# Reshaping a minibinder against fructose-bisphosphatase

Our target was a fructose-bisphosphatase from Ecdysozoa: MLDPSIGEFLLTDRDIKIPKRGKIYSINEGYEYSWDEAIREYVKSKKDPSQGKPYGARYVGSMVADVHRTLKYGGIFMYPATKDAPKGKLRLLYECIPMAYIMEQAGGLASTGSGRILDIVPENIHERSPIFLGSKEDVEDVLSIIKKHKK

The starting binder had 94 residues: YSSVGYDLRVMVSLLLMAIGGPDFERIIRKYIRLIRRPEDPEDRELAELLISLAESLLEASRVGRRKDPGGRRRFRRIIRRMYREIEDYQEERQ

The predicted pose of the binder on its target:
């Protein structure tokens, strides 16, 4: 959980900028059979050595820790829709939007898979959303695959 | 789903990651404008807590820019108060 002194540390490290491309992907692979094909294709592409140097896999399961790592080292963090949660699991107003503000402030992207998180006007305090966030090029790669599968 | 208290602590922690940035106060003011006032009284209480937490983050940002030891002590006190507010909210709903 957050120690108040972490805020003081962050005040002294103000111009954090995320790399345009990282070497880490982050997703709970325990839900692999509940992902749609676009997500499975993207993750496979990060493991397959025939498609370039494989990415490292990192998933702590603490939103704060996974987002903080992504800010420091770049890469992509994903919490997509699944069969059991077709609108996603994370709360739009108090999880997705704060993460999106942080990522965009650092020069990254944060998307639902179909649109920019920060373009959404929440209508319901309990509303959920999928999210893809991190380094610009890594997010653009998964968005390209998602778009391909809509055809 | 997770407990509301956990979600609120995540929100505070995430926004604290940006507290040192030059646009932090603008971001928090935009965030406050996204919090609509619901008709349901229980949801309204949650919305008011979200706004109170966001306003405390604005105060913490202003105090944290001060370099004196008093400013640092007040910054920590504001953050601890925020987590206590979340805890109190959660306990009253048990």
């Amino acid at each position: 959980m957050l120690d108040p002194s972490i805020g003081e540390f962050l005040l002294t490290d103000r111009d954090i900028k995320i790399p345009k491309r990282g070497k880490i992907y982050s997703i709970n692979e325990g839900y692999e059979y509940s992902w749609d094909e676009a997500i499975r294709e993207y993750v496979k592409s990060k493991k397959d050595p025939s498609q370039g140097k494989p990415y490292g896999a990192r998933y702590v399961g603490s939103m704060v820790a996974d987002v903080h790592r992504t800010l420091k080292y770049g890469g992509i963090f994903m919490y997509p829709a699944t069969k059991d949660a077709p609108k996603g699991k994370l709360r739009l107003l108090y999880e997705c939007i704060p993460m999106a503000y942080i990522m965009e402030q650092a020069g990254g992207l944060a998307s639902t898979g179909s649109g920019r998180i920060l373009d959404i006007v929440p209508e319901n305090i309990h509303e959920r959303s999928p999210i893809f966030l991190g380094s610009k090029e890594d997010v653009e790669d998964v968005l390209s695959i998602i778009k391909k599968h809509k055809k | 789903y997770s407990s509301v208290g956990y979600d609120l602590r995540v929100m505070v922690s995430l926004l604290l990651m940006a507290i040192g940035g030059p646009d932090f106060e603008r971001i928090i003011r935009k965030y406050i404008r996204l919090i609509r006032r619901p008709e349901d009284p229980e949801d309204r209480e949650l919305a008011e807590l979200l706004i109170s937490l966001a306003e405390s983050l604005l105060e913490a940002s202003r105090v944290g820019r001060r370099k004196d030891p008093g400013g640092r002590r007040r910054f920590r006190r504001i953050i601890r108060r925020m987590y206590r507010e979340i805890e109190d909210y959660q306990e009253e709903r048990q």

The site on the target was largely helical and hydrophobic, including Val64, Val67, Ile97, Pro98, Tyr101 and Ile102. Neighbouring loops contributed Leu93, Tyr94 and Ile125, along with charged Arg91 and Glu95. Keep in mind that every structure and every effect on binding here was computed, and none was measured.

## Leucine 14 to phenylalanine

We begin in the binder's first helix, where Leu14 lay against the target's Val67, Met99 and Ile102. In the phenylalanine variant, the predicted interaction was weakened. The ring additionally reached target Val64 and Pro98, but binder Ser13 lost Val64. Perhaps this hollow accommodated a rigid ring less comfortably than leucine. We kept the starting design as the parent sequence, the one to beat.

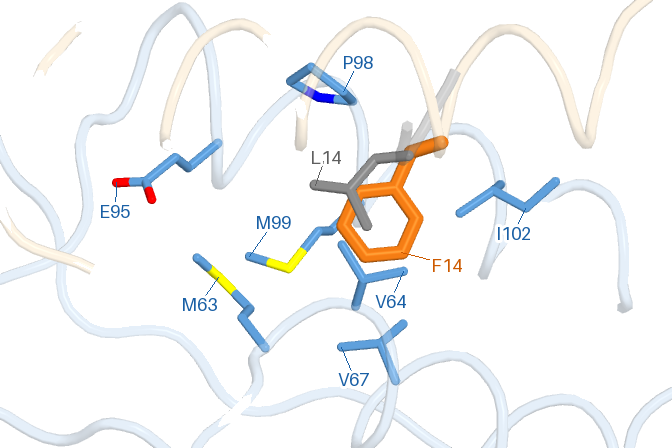
Leucine 14 to phenylalanine near target Val64, Val67, Met99 and Ile102, with the old side chain gray, the new one orange and the target blue. Dashes in these pictures mark polar contacts in a single prediction; a bond that most other predictions lack is treated as absent in the text.

## Tyrosine 1 to histidine, lysine 30 to arginine, phenylalanine 75 to alanine, tyrosine 83 to phenylalanine

Binder Tyr1 and Lys30 only grazed the target. In the fourth helix, Phe75 covered target Gly7, Glu8 and Leu11, and Tyr83 touched Leu2. This variant was dropped, with worse predicted binding. Arg30 hydrogen-bonded to the target's Leu118 backbone, but Ala75 and Phe83 gave up their predecessors' packing, which may have outweighed that gain.

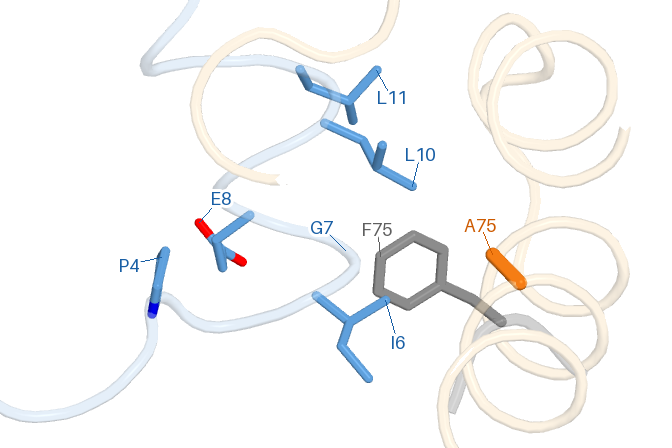
Phenylalanine 75 to alanine near target Gly7, Glu8, Leu10 and Leu11.

## Glutamate 87 to aspartate

Binder Glu87, in the fourth helix, had no lasting contact with the target. Put simply, the mutant was predicted to stick about as before. Aspartate made no contact either and kept the same charge, so presumably little changed. The parent sequence stayed.

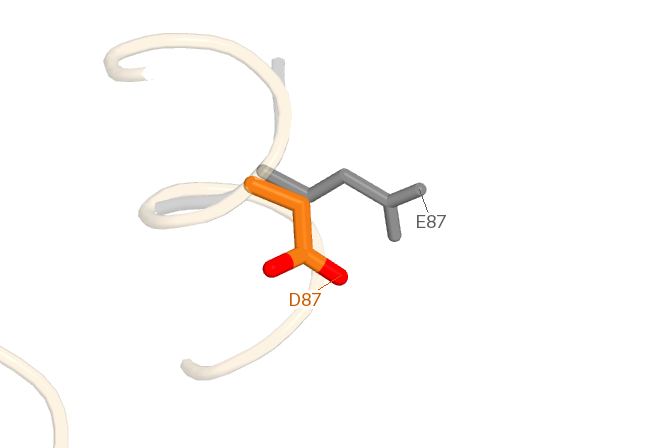
Glutamate 87 to aspartate, with no target residue close enough to draw.

## Isoleucine 27 to phenylalanine

In the binder's second helix, Ile27 rested on target Tyr101 and Gln105. Carrying phenylalanine, the design was predicted to be a stronger binder, and it became the parent sequence. The ring lay against target Ile97 and Tyr101, while binder Ala18 and Phe24 also engaged Tyr101. An aromatic side chain probably suited this hydrophobic surface and helped its neighbours settle around the tyrosine.

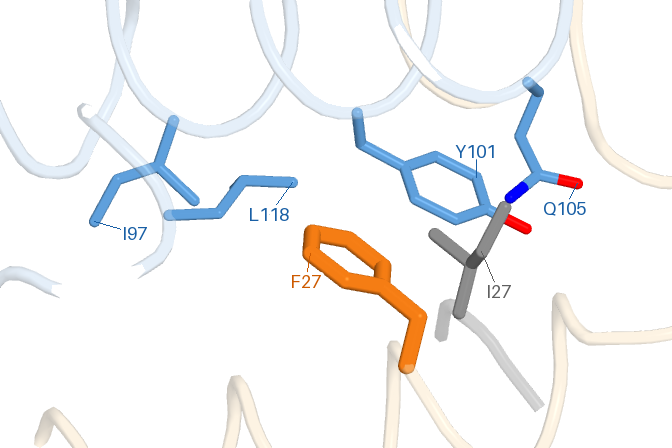
Isoleucine 27 to phenylalanine near target Ile97, Tyr101 and Gln105.

## Methionine 11 to valine, phenylalanine 24 to histidine, phenylalanine 27 to leucine, phenylalanine 75 to tyrosine

Binder Met11 touched target Tyr94, Phe24 and Phe27 met Tyr101, and Phe75 now touched Leu2. The model indicated severely impaired binding, and we kept the parent sequence. No reliable bound arrangement emerged. Trimming several hydrophobic side chains together might have hollowed out the interface, but we could not single out a cause.

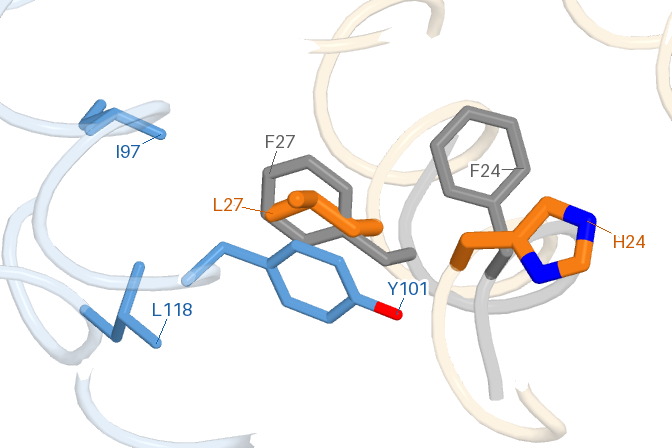
Phenylalanine 27 to leucine and phenylalanine 24 to histidine, overlaid on the earlier pose near target Ile97 and Tyr101.

## Alanine 47 to aspartate

Ala47, in the binder's third helix, just brushed target Ile125. With aspartate there, the binder was predicted to hold more loosely, so the mutation was discarded. Asp47 still only brushed Ile125, but the binder shifted, and its Lys30 lost a hydrogen bond to the target's Leu118 backbone. A charge beside a hydrophobic side chain was plausibly unwelcome.

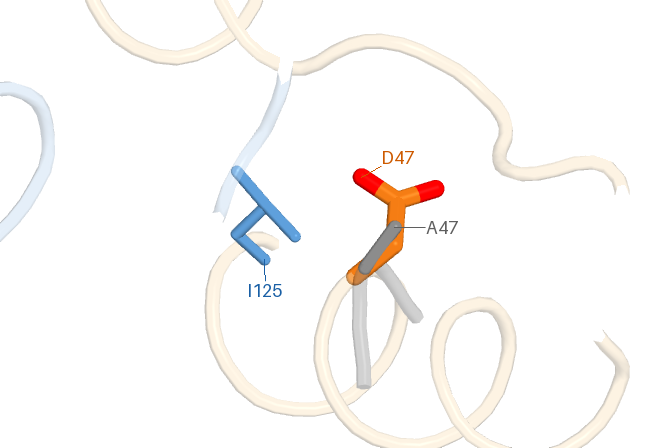
Alanine 47 to aspartate beside target Ile125.

## Methionine 17 to valine, alanine 18 to lysine, leucine 50 to serine, arginine 72 to phenylalanine

Binder Met17 touched target Ile102, Ala18 touched Tyr101, and Leu50 met Tyr94 and Ile125; Arg72 had no regular partner. In this variant, the predicted interaction was greatly weakened, and the parent sequence stood. The model could not place the binder confidently. Putting lysine and serine into nonpolar contacts was one possible cause.

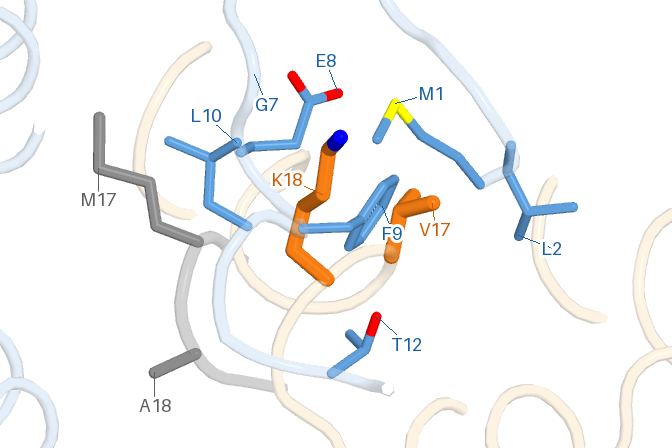
Alanine 18 to lysine and methionine 17 to valine, overlaid on the earlier pose near target Leu2, Phe9 and Leu10.

## Isoleucine 19 to valine

Ile19, in the loop after the binder's first helix, leaned on target Phe9. The valine variant brought no predicted gain or loss, and was not retained. Val19 touched target Leu11 instead, apparently exchanging one hydrophobic contact for a comparable one.

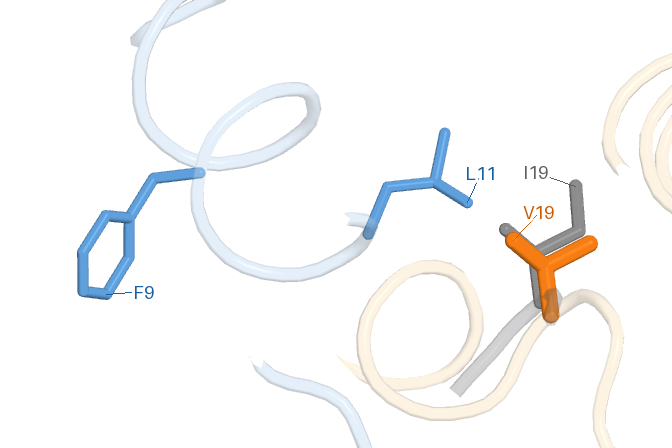
Isoleucine 19 to valine near target Phe9 and Leu11.

## Glycine 21 to threonine

In the same loop, binder Gly21 had no steady partner. Put simply, threonine made the binder stick more tightly in the prediction, giving us a new parent sequence. Thr21 hydrogen-bonded to target Tyr101 and nestled against Gln105. Its hydroxyl probably suited this polar rim, and replacing glycine may also have steadied the loop.

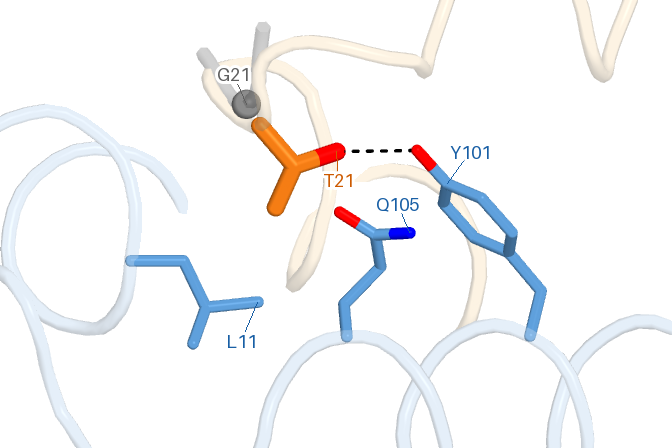
Glycine 21 to threonine near target Tyr101 and Gln105.

## Aspartate 7 to arginine, serine 13 to threonine, tyrosine 31 to phenylalanine, glutamate 92 to arginine

Binder Asp7 formed a salt bridge with target Arg91 but sat near the like-charged Glu95. Ser13 skimmed target Val64, Tyr31 touched Leu93 and Ile97 and hydrogen-bonded to the Leu93 backbone, and Glu92 made no stable contact. Carrying these mutations, the design was predicted to be stronger, and all passed into the parent sequence.

Notice the exchange of partners. Arg7 paired with target Glu95 and hydrogen-bonded to the Lys89 backbone, though it now faced the like-charged Arg91. Thr13 packed against target Val64, Phe31 gave up the hydrogen bond and lay on Leu93 and Tyr94, and Arg92 stayed unengaged. Arginine's reach and threonine's extra methyl may have helped, but neither was tested alone.

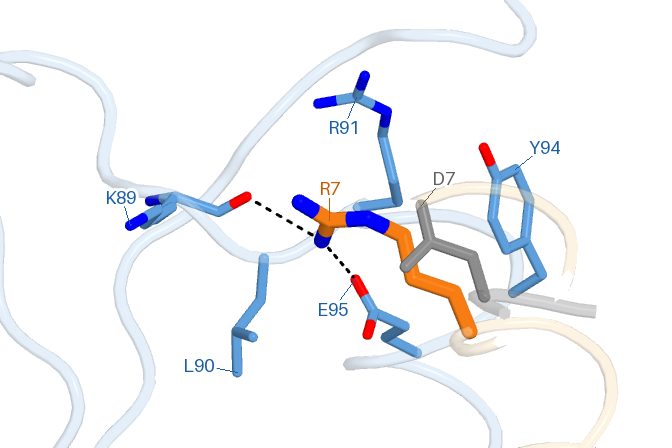
Aspartate 7 to arginine near target Lys89, Arg91, Tyr94 and Glu95.

## Aspartate 23 to leucine, phenylalanine 27 to tyrosine, isoleucine 35 to glutamate, arginine 76 to histidine

Binder Asp23 hydrogen-bonded to target Gln105, Phe27 lay on Ile97 and Tyr101, Ile35 touched Leu93, and Arg76 had no lasting contact. The model indicated greatly impaired binding, so nothing was carried forward. Tyr27 gained a hydrogen bond to the target's Leu93 backbone, but Leu23 could not bond to Gln105, and Glu35 left Leu93. Swapping polar and nonpolar character at these loop positions may have been costly.

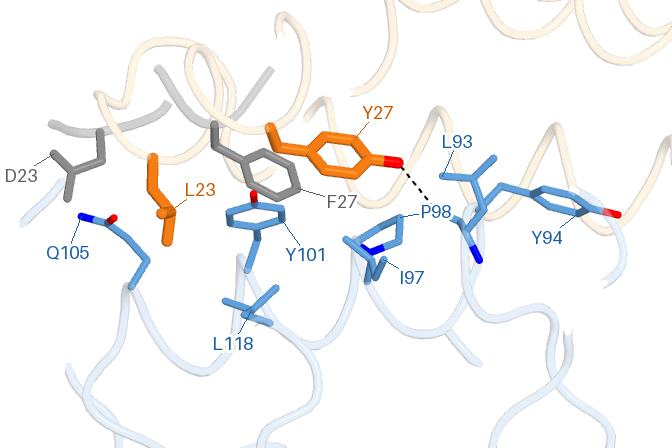
Phenylalanine 27 to tyrosine and aspartate 23 to leucine near target Leu93, Ile97, Tyr101 and Gln105.

## Leucine 14 to phenylalanine, leucine 15 to methionine, aspartate 43 to leucine, leucine 50 to phenylalanine

Binder Leu14 filled the hollow around target Val67, and Leu15 touched Pro98. Asp43 hydrogen-bonded to target His126, while Leu50 met Tyr94 and Ile125. With these mutations, the binder was predicted to hold far more loosely, and the parent sequence remained. No trustworthy complex emerged. Phe14 had already fared poorly alone, and losing the aspartate's hydrogen bond could have compounded that.

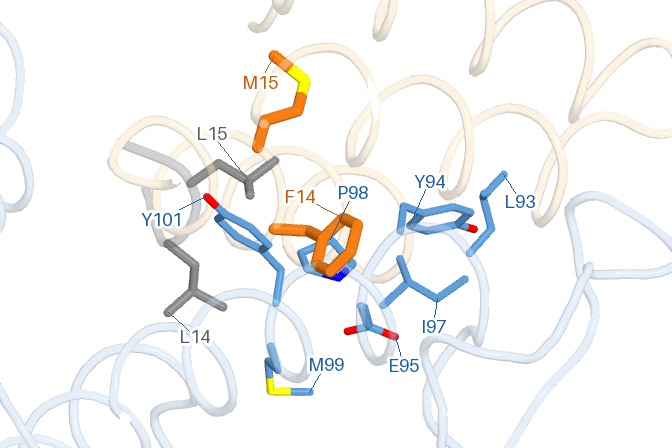
Leucine 14 to phenylalanine and leucine 15 to methionine, overlaid on the earlier pose near target Pro98, Met99 and Tyr101.

## Proline 22 to arginine, aspartate 23 to proline, phenylalanine 24 to leucine, lysine 30 to leucine

Binder Pro22 grazed target Gln105, Asp23 hydrogen-bonded to it, Phe24's backbone bonded to Tyr101, and Lys30 bonded to the Leu118 backbone. In this variant, the predicted interaction was weakened, so we set it aside. Leu24 preserved its backbone bond, but the hydrogen bonds from binder positions 23 and 30 vanished, as did Thr21's. Moving the proline possibly reshaped the loop.

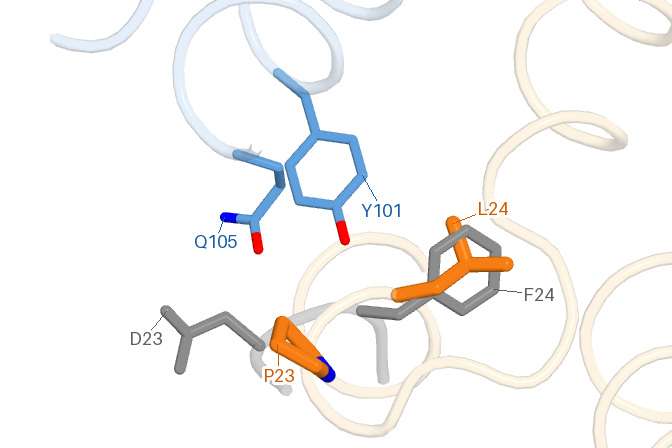
Aspartate 23 to proline and phenylalanine 24 to leucine near target Tyr101 and Gln105.

## Leucine 50 to phenylalanine

Binder Leu50, in the third helix, rested on target Tyr94 and Ile125. The phenylalanine variant was dropped for weaker predicted binding. The ring added target Leu93, yet binder Arg7 lost its bond to Lys89, Val10 lost Val64, and Met11 lost Pro98. The extra bulk may have nudged the first helix out of position.

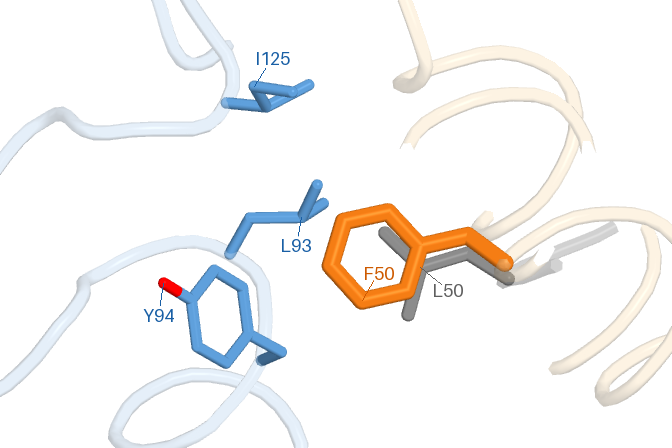
Leucine 50 to phenylalanine near target Leu93, Tyr94 and Ile125.

## Phenylalanine 31 to isoleucine, aspartate 43 to asparagine, alanine 47 to isoleucine, tyrosine 83 to arginine

Binder Phe31 covered target Leu93 and Tyr94, Asp43 engaged Ile125 and His126, Ala47 brushed Ile125, and Tyr83 now had no steady partner. Put simply, this variant was predicted to stick less tightly, and the parent sequence stayed. Asn43 kept the hydrogen bond to target His126, Ile47 packed against Ile125, and Arg83 bonded to the Leu2 backbone. Ile31, however, scarcely reached the target, and that lost packing may have outweighed the gains.

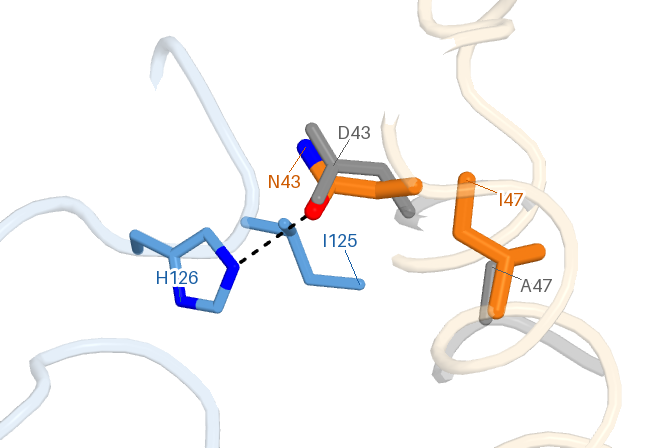
Aspartate 43 to asparagine and alanine 47 to isoleucine near target Ile125 and His126.

## What this target wants

The best design came from the tenth trial and retained Phe27, Thr21, Arg7, Thr13, Phe31 and Arg92. It was predicted to bind far better than the start, with a confidently modelled interface: YSSVGYRLRVMVTLLLMAIGTPDFERFIRKFIRLIRRPEDPEDRELAELLISLAESLLEASRVGRRKDPGGRRRFRRIIRRMYREIEDYQERRQ

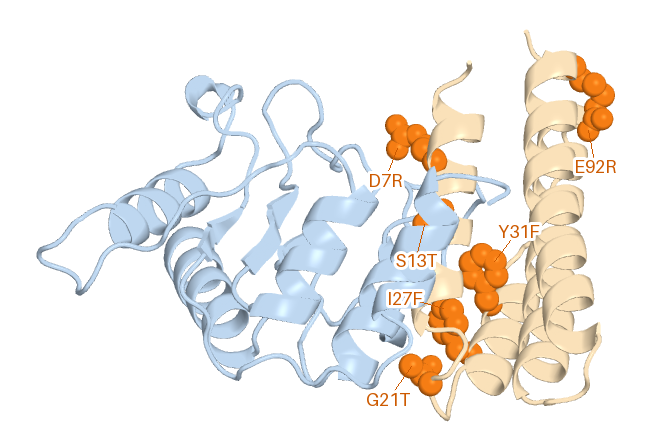
The final complex, with the target pale blue, the binder pale orange and the changed side chains as orange spheres.

So what did the predictions favor? At the centre, they favored a hydrophobic binder face, with Met11, Leu14 and Leu15 over the target's Val64, Val67, Tyr94 and Pro98, and Leu50 against Tyr94 and Ile125. Phenylalanine was preferred at binder position 27, beside target Ile97 and Tyr101, and the best design also had one at 31, over Leu93 and Tyr94.

At the rim, they favored polar partners, most clearly binder Thr21 for target Tyr101. Binder Arg7, Asp23, Lys30 and Asp43 bonded to target Glu95, Gln105, Leu118 and His126 respectively, although their individual worth was never isolated.

The predictions argued against phenylalanine at binder positions 14 and 50, aspartate at 47 and, more tentatively, stripping away established packing or rim hydrogen bonds. A side chain that touched more of the target could still make a weaker predicted binder, possibly by disturbing its neighbours.